# A nanobody against the catalytic chain of ferredoxin-thioredoxin reductase

The target was the catalytic chain of ferredoxin-thioredoxin reductase: MRKTPKNLESLHKFAEAYAKLSRTYFCIDQSITALVIEGLARHKDDYGAPLCPCRHYENKKTEVLAAYWNCPCVPMRERKECHCMLFLQPSNEFSGESQLISKDDLQKHLS

The starting nanobody, numbered sequentially along its chain, was: QLQLQESGPGLVKPSETLSLTCTVSGGSISDKNYYWGWIRQPPGKGLEWIGHIWALGATYYEPSLENRVTISVDTSKNQFSLKLSSVTAADTAVYYCARESYVTDELHRGQGTLVTVSS

Modelled complex:
Amino acid sequence: MRKTPKNLESLHKFAEAYAKLSRTYFCIDQSITALVIEGLARHKDDYGAPLCPCRHYENKKTEVLAAYWNCPCVPMRERKECHCMLFLQPSNEFSGESQLISKDDLQKHLS
Amino acid sequence: QLQLQESGPGLVKPSETLSLTCTVSGGSISDKNYYWGWIRQPPGKGLEWIGHIWALGATYYEPSLENRVTISVDTSKNQFSLKLSSVTAADTAVYYCARESYVTDELHRGQGTLVTVSS
Repeated sequence: MRKTPKNLESLHKFAEAYAKLSRTYFCIDQSITALVIEGLARHKDDYGAPLCPCRHYENKKTEVLAAYWNCPCVPMRERKECHCMLFLQPSNEFSGESQLISKDDLQKHLS
Repeated sequence: QLQLQESGPGLVKPSETLSLTCTVSGGSISDKNYYWGWIRQPPGKGLEWIGHIWALGATYYEPSLENRVTISVDTSKNQFSLKLSSVTAADTAVYYCARESYVTDELHRGQGTLVTVSS
């Protein structure tokens, strides 16, 4: 069983706030939403910034410094392109209808 | 034990389509904890991300390659594939398939297969 990231609560709050700000929605399958929030939190714990967990990097410390893929990444800020399916435009096939995920639902995916 | 094995032609002519398959054993391509990707290493260069596919079928590609790349999954064969159209010599590289986790730093990569684009 993996340890809960220290930054889980802060990234959870960030994700809900940013979905509202950007007018995007969480995935129809909220298990994806939970996994991505955990990944962002773990990257913040490990590398000091919420580096996108859904890309391969040759060196994560270098990518954190470049900031391009730190969530909300440049593609997301500029054209609402989220490679994690965390923030989805309403027209996206996988978009759900919610900008919220309850603490209980989030916790289900941590164990 | 998870194993990823690339297969496909090692030589492709310019303007044709590069086609590779990754066969997954010791794990399921439908596992939502993971995403499945292709990366490449041109001679003398670092690793380049090509794109990935989720178990649900969503794909994302490197913007510079987006118009030429298709990644797909065949759940019945536990395989995923890469098609890169209109290749040139610049596409010569060692191609790796990979499994990556959202929540750990673990990357499981195949052994890689050299694809040479040459007339």

All structures and binding effects described here were predicted by computation, and none was measured.

## The hydrophobic surface around target I32 and L35

Following Y102->F in the binder's CDR3, the complex was predicted to be more stable, and this mutant became the incumbent, the design on which further replacements were made. Phenylalanine kept tyrosine's contacts with target L35, V36 and C54 and added P53. Losing the hydroxyl may have let the ring settle better on this nonpolar patch, at least in this background.

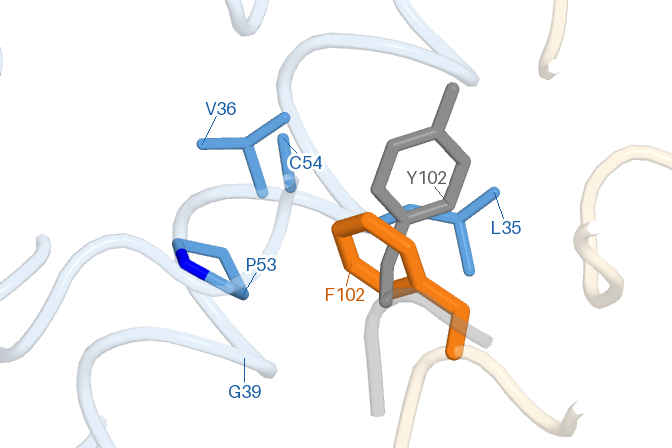
Y102->F, with the old side chain gray, the new one orange, and target L35, V36, P53 and C54 blue. In every panel, a dashed line is a polar contact in that particular model; the text goes by what most predictions agree on, which may be fewer bonds.

For this binder, N33->R in CDR1 together with W54->N in CDR2 helped predicted binding, and both were kept. Position 33 traded a hydrogen bond to target R2 for packing against target L35, despite bringing like charges together. Tryptophan had lain against target I32, C54 and C84, whereas asparagine only grazed M85. The contacts did not readily explain the gain, and neither replacement was tested alone.

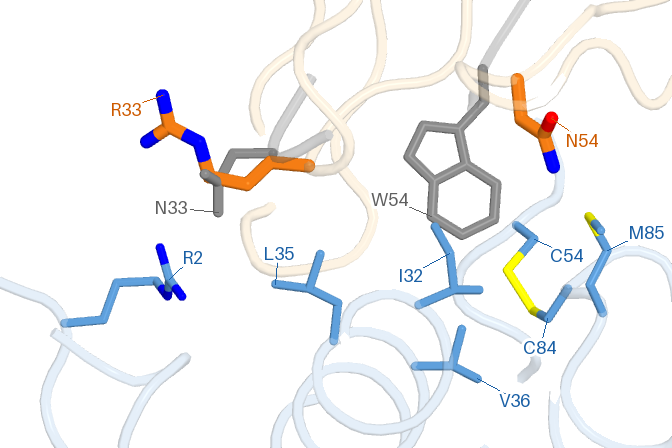
W54->N and N33->R, with target R2, I32, L35, C54, C84 and M85.

With L56->V in place in CDR2, the modelled target was engaged less well than by the incumbent, so leucine stayed. Valine still met target M85 and F94 but lost I32, suggesting that it was too short to span these hydrophobic residues.

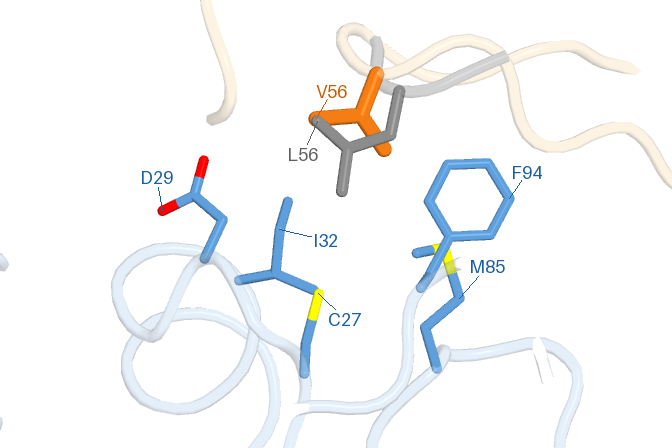
L56->V beside target I32, M85 and F94.

Bearing the reversal F102->Y, the binder was expected to bind more strongly, and it became the incumbent. Phenylalanine had by now retained only target C54, while tyrosine also reached target L35, and binder A58 gained contact with target F94. The preferred ring apparently depended on its surroundings, which had changed at binder positions 33 and 54.

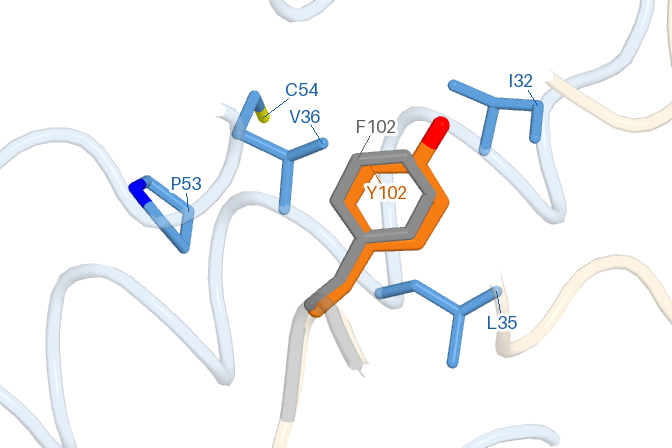
F102->Y near target L35, V36, P53 and C54.

## The target's P53 to H56 loop and the contacts around it

Following Y35->N in CDR1, the computed complex was far less stable, and the mutant was set aside. Tyrosine had hydrogen-bonded to the backbone of target P53 and R55 and rested against C54. Asparagine, though also polar, scarcely reached C54 and probably lacked the length to make those bonds.

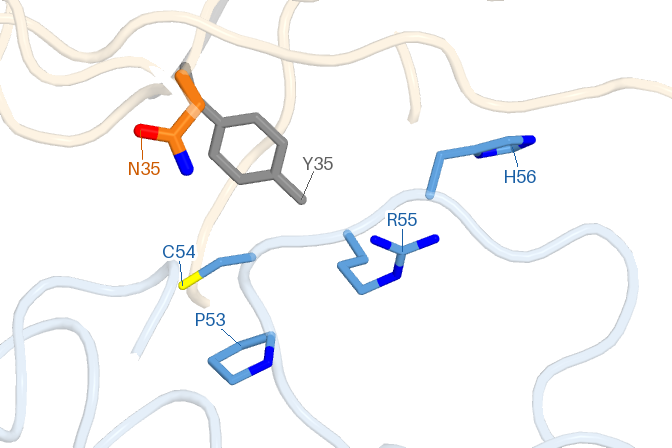
Y35->N at target P53, C54, R55 and H56.

Pairing K32->R in CDR1 with D105->V in CDR3 hindered predicted binding, and neither was kept. Arginine preserved the salt bridge to target D29 and added contact with I32. Valine gave up aspartate's hydrogen bond to target Y47 and salt bridge to K60, while removing a like charge near target D46. The lost polar bonds were a plausible cause, but the two replacements were not separated.

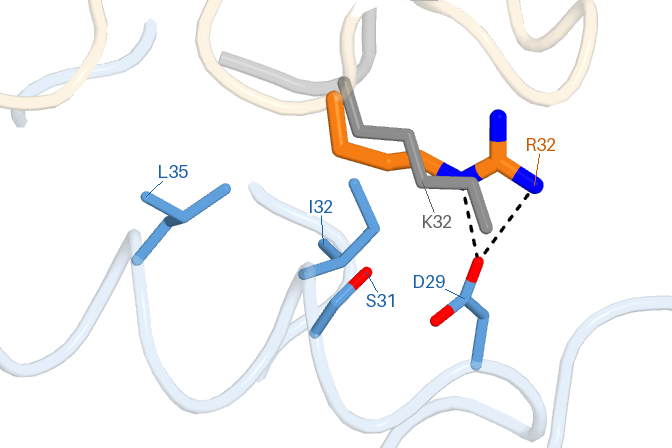
K32->R beside target D29, S31 and I32.

With L56->G in place, predicted engagement fell far below that of the incumbent, which was retained. Leucine had touched target D29, I32 and F94, whereas glycine hardly met even F94. Taken with the valine mutant, this suggested that the penalty grew as side chain was removed, although glycine's flexibility may also have mattered.

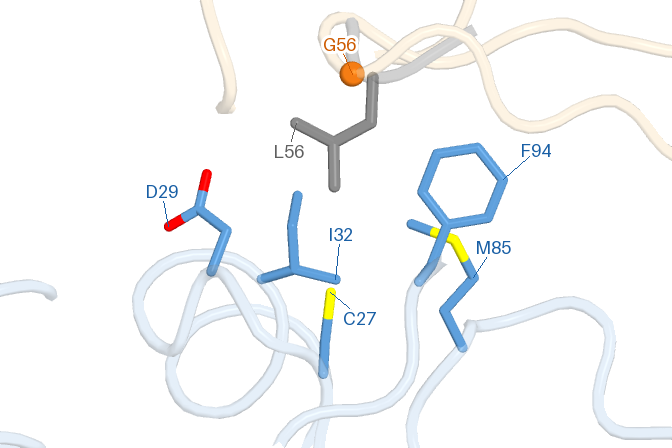
L56->G with target D29, I32, M85 and F94.

Bearing E100->D in CDR3, the binder had about the same predicted affinity, and the incumbent stood. The shorter acid lost glutamate's hydrogen bond and packing with target H56, while binder L107 came into contact with that histidine. Either the bond contributed little or the new packing offset its loss.

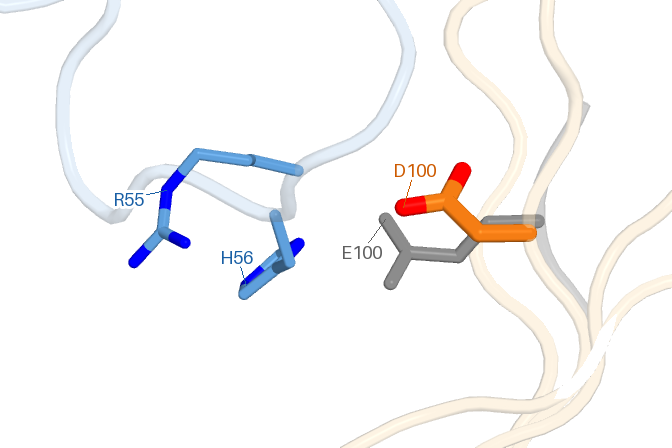
E100->D next to target R55 and H56.

## The patches at target H83, M85 and L35

Following A58->F and Y60->D in CDR2 and Y102->F in CDR3, the modelled complex was much less stable, and all three were dropped. Binder F58 met target M85 and F94, as alanine had, and binder F102 added target V36. Position 60 exchanged a hydrogen bond to the target C82 backbone for one to H83 and a salt bridge with R55. Binder Y35, however, lost its bonds to the target backbone, which may have outweighed these additions. No single replacement could be blamed.

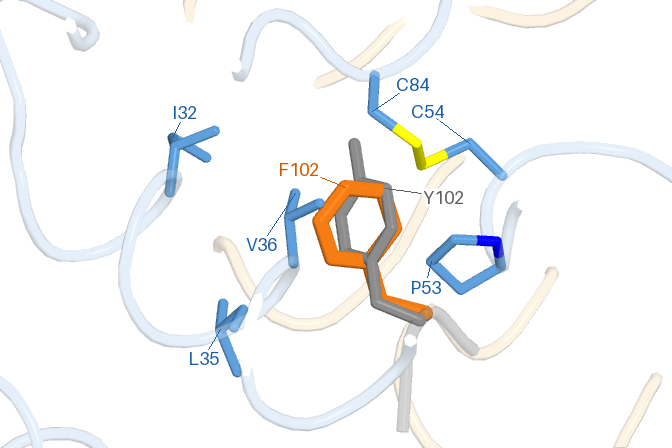
Y102->F among target I32, L35, V36 and C54.

For this binder, Y60->G improved predicted binding and was carried forward. Glycine surrendered the bond to target C82 and nearly all contact with H83. Binder H52, though, now lay against target C54 and H83 and hydrogen-bonded to the H83 backbone. Removing the bulky ring may have allowed this neighbour a closer fit.

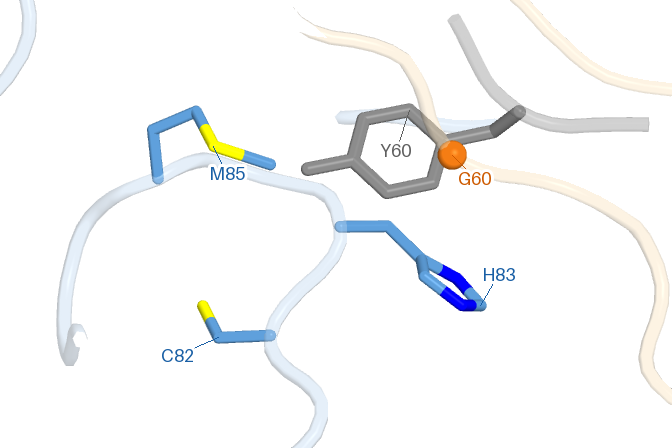
Y60->G facing target C82, H83 and M85.

With A58->M in place, the target was predicted to be held less well than by the incumbent, and alanine remained. Methionine kept target M85 and F94 and extended to L88, while binder L56 lost target D29. The added hydrophobic contact may not have repaid the cost of accommodating a long, flexible chain.

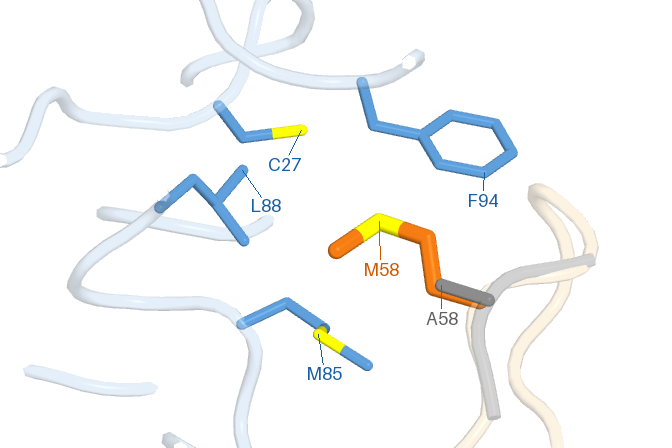
A58->M with target M85, L88 and F94.

Bearing Y102->V, the binder was computed to bind less strongly and was not adopted. Valine retained target L35 and V36 but exchanged C54 for P53, and binder Y35 shifted its hydrogen bonding from target P53 and R55 to C84. An aromatic ring at 102 may help to position that tyrosine.

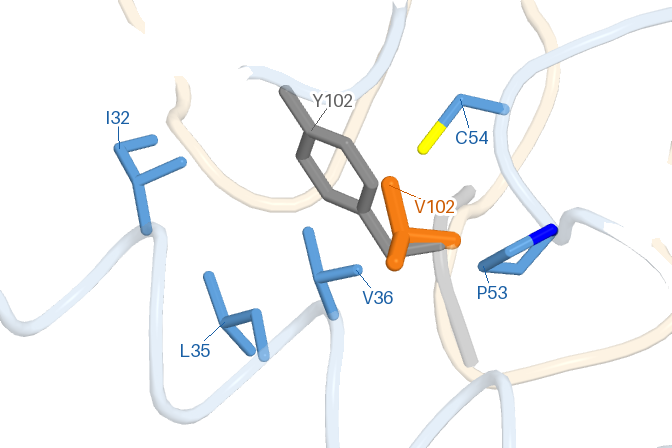
Y102->V near target L35, V36, P53 and C54.

## The CDR loops across target R2, C54 and M85

Following S101->Y in CDR3, the complex was predicted to be far less stable, so serine was retained. Serine had only brushed target P53. The tyrosine could not be placed reliably, leaving no contacts to explain the loss.

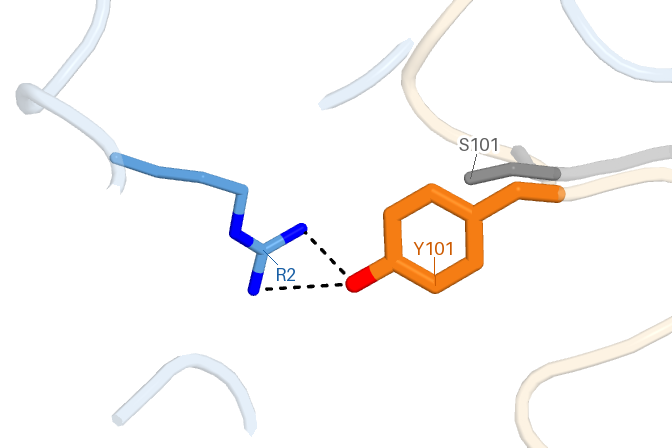
S101->Y, shown with target R2.

In CDR1, Y35->W greatly hindered predicted binding and was discarded. Tryptophan lay against target H83, C84 and M85 instead of P53 and C54, and the backbone hydrogen bonds were gone. As with asparagine, the likely problem was the absence of a hydroxyl held at tyrosine's distance and angle.

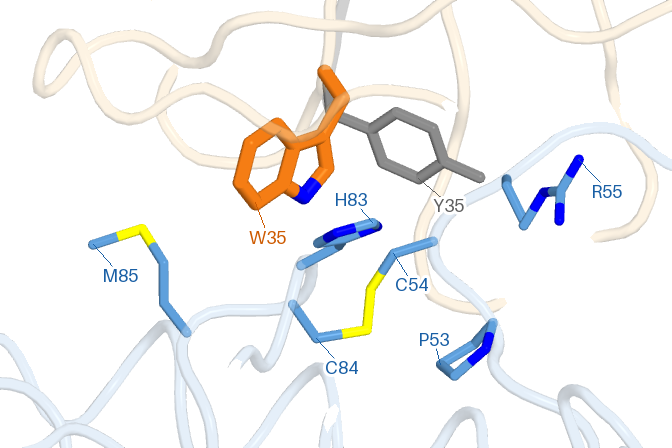
Y35->W with target P53, C54, R55, H83, C84 and M85.

With N54->R in place in CDR2, computed engagement was much poorer than with the incumbent, and asparagine stayed. It had only skimmed target I32 and M85, whereas arginine hydrogen-bonded to the H83 backbone. Binder Y35, I39 and H52 all lost packing on the target's P53 to H56 loop, suggesting that the new bond came at the expense of the surrounding fit.

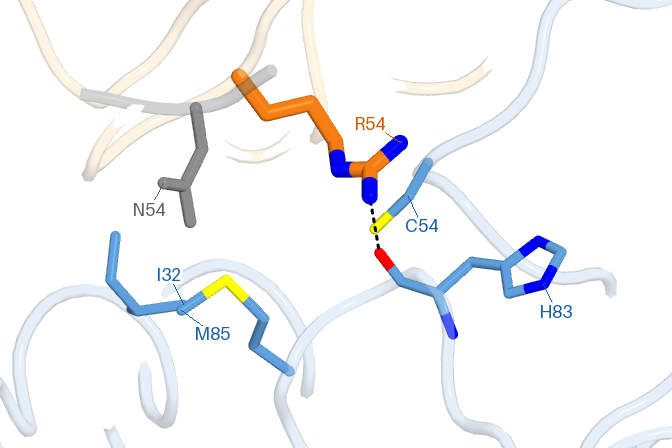
N54->R among target I32, C54, H83 and M85.

Bearing A58->L, the binder was expected to bind far more weakly, and the incumbent was unchanged. Leucine touched target M85 and F94 just as alanine had, so the contacts did not account for the result.

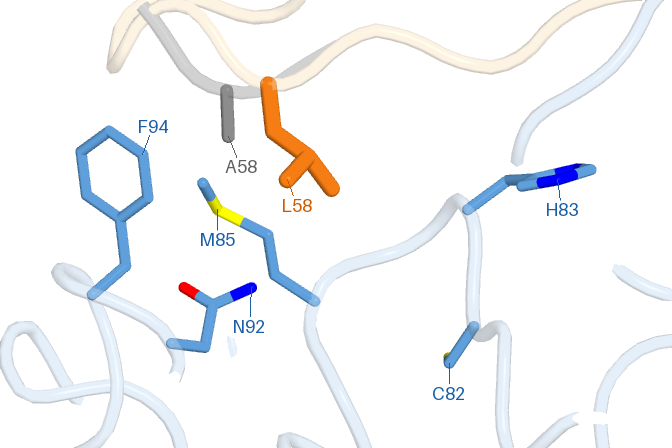
A58->L beside target H83, M85 and F94.

Following A58->F in CDR2 with E100->S and V103->T in CDR3, the modelled complex was more stable, and all three were kept. Phenylalanine added target H83 to alanine's M85 and F94, while serine let go of target H56. Threonine retained valine's packing on target L35 and E38 and formed hydrogen bonds to target S111 and, through its backbone, R2. Binder G60 may have left room for the ring at 58, but credit could not be assigned to any one replacement.

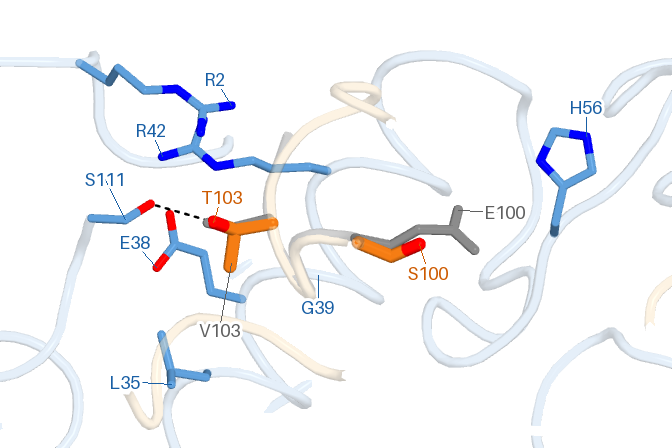
V103->T and E100->S, with target R2, L35, E38, H56 and S111.

## The interface as a whole

That mutant was the best overall, with far better predicted binding than the start. It carried N33->R, W54->N, A58->F, Y60->G, E100->S and V103->T: QLQLQESGPGLVKPSETLSLTCTVSGGSISDKRYYWGWIRQPPGKGLEWIGHINALGFTGYEPSLENRVTISVDTSKNQFSLKLSSVTAADTAVYYCARSSYTTDELHRGQGTLVTVSS

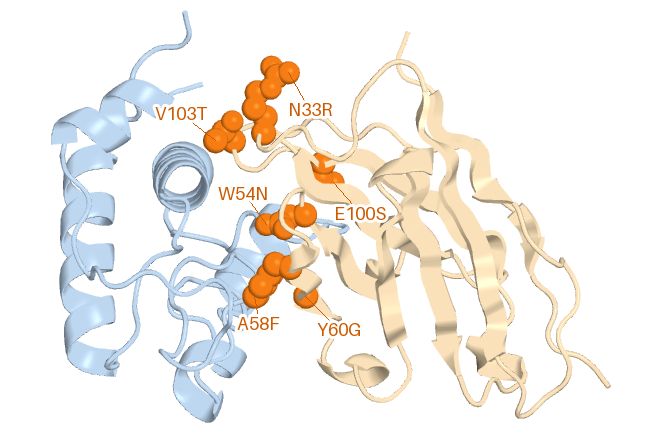
The final complex, with the target pale blue, the binder pale orange, and side chains that differ from the start as orange spheres.

The predictions favored a binder built around three side chains: tyrosine at 35 to bond with the backbone of target P53 and R55, leucine at 56 to cover the hydrophobic surface at target M85 and F94, and an aromatic ring at 102 against target L35 and C54. Tyrosine was the preferred ring once binder R33 and N54 were present.

They also favored glycine over tyrosine at binder position 60, with binder H52 against target H83. Binder K32 and D105 supplied charges complementary to target D29 and K60, though they were tested only together. Binder R33, N54, F58, S100 and T103 likewise entered only in combinations, and the hydrogen bond from position 100 appeared dispensable.

Within the binder, the predictions disfavored asparagine or tryptophan at 35, shorter side chains at 56, valine at 102, arginine at 54, tyrosine at 101, and leucine or methionine at 58. Every mutant that lost binder Y35's bonds to target P53 and R55 was predicted to bind worse, whatever contacts it gained.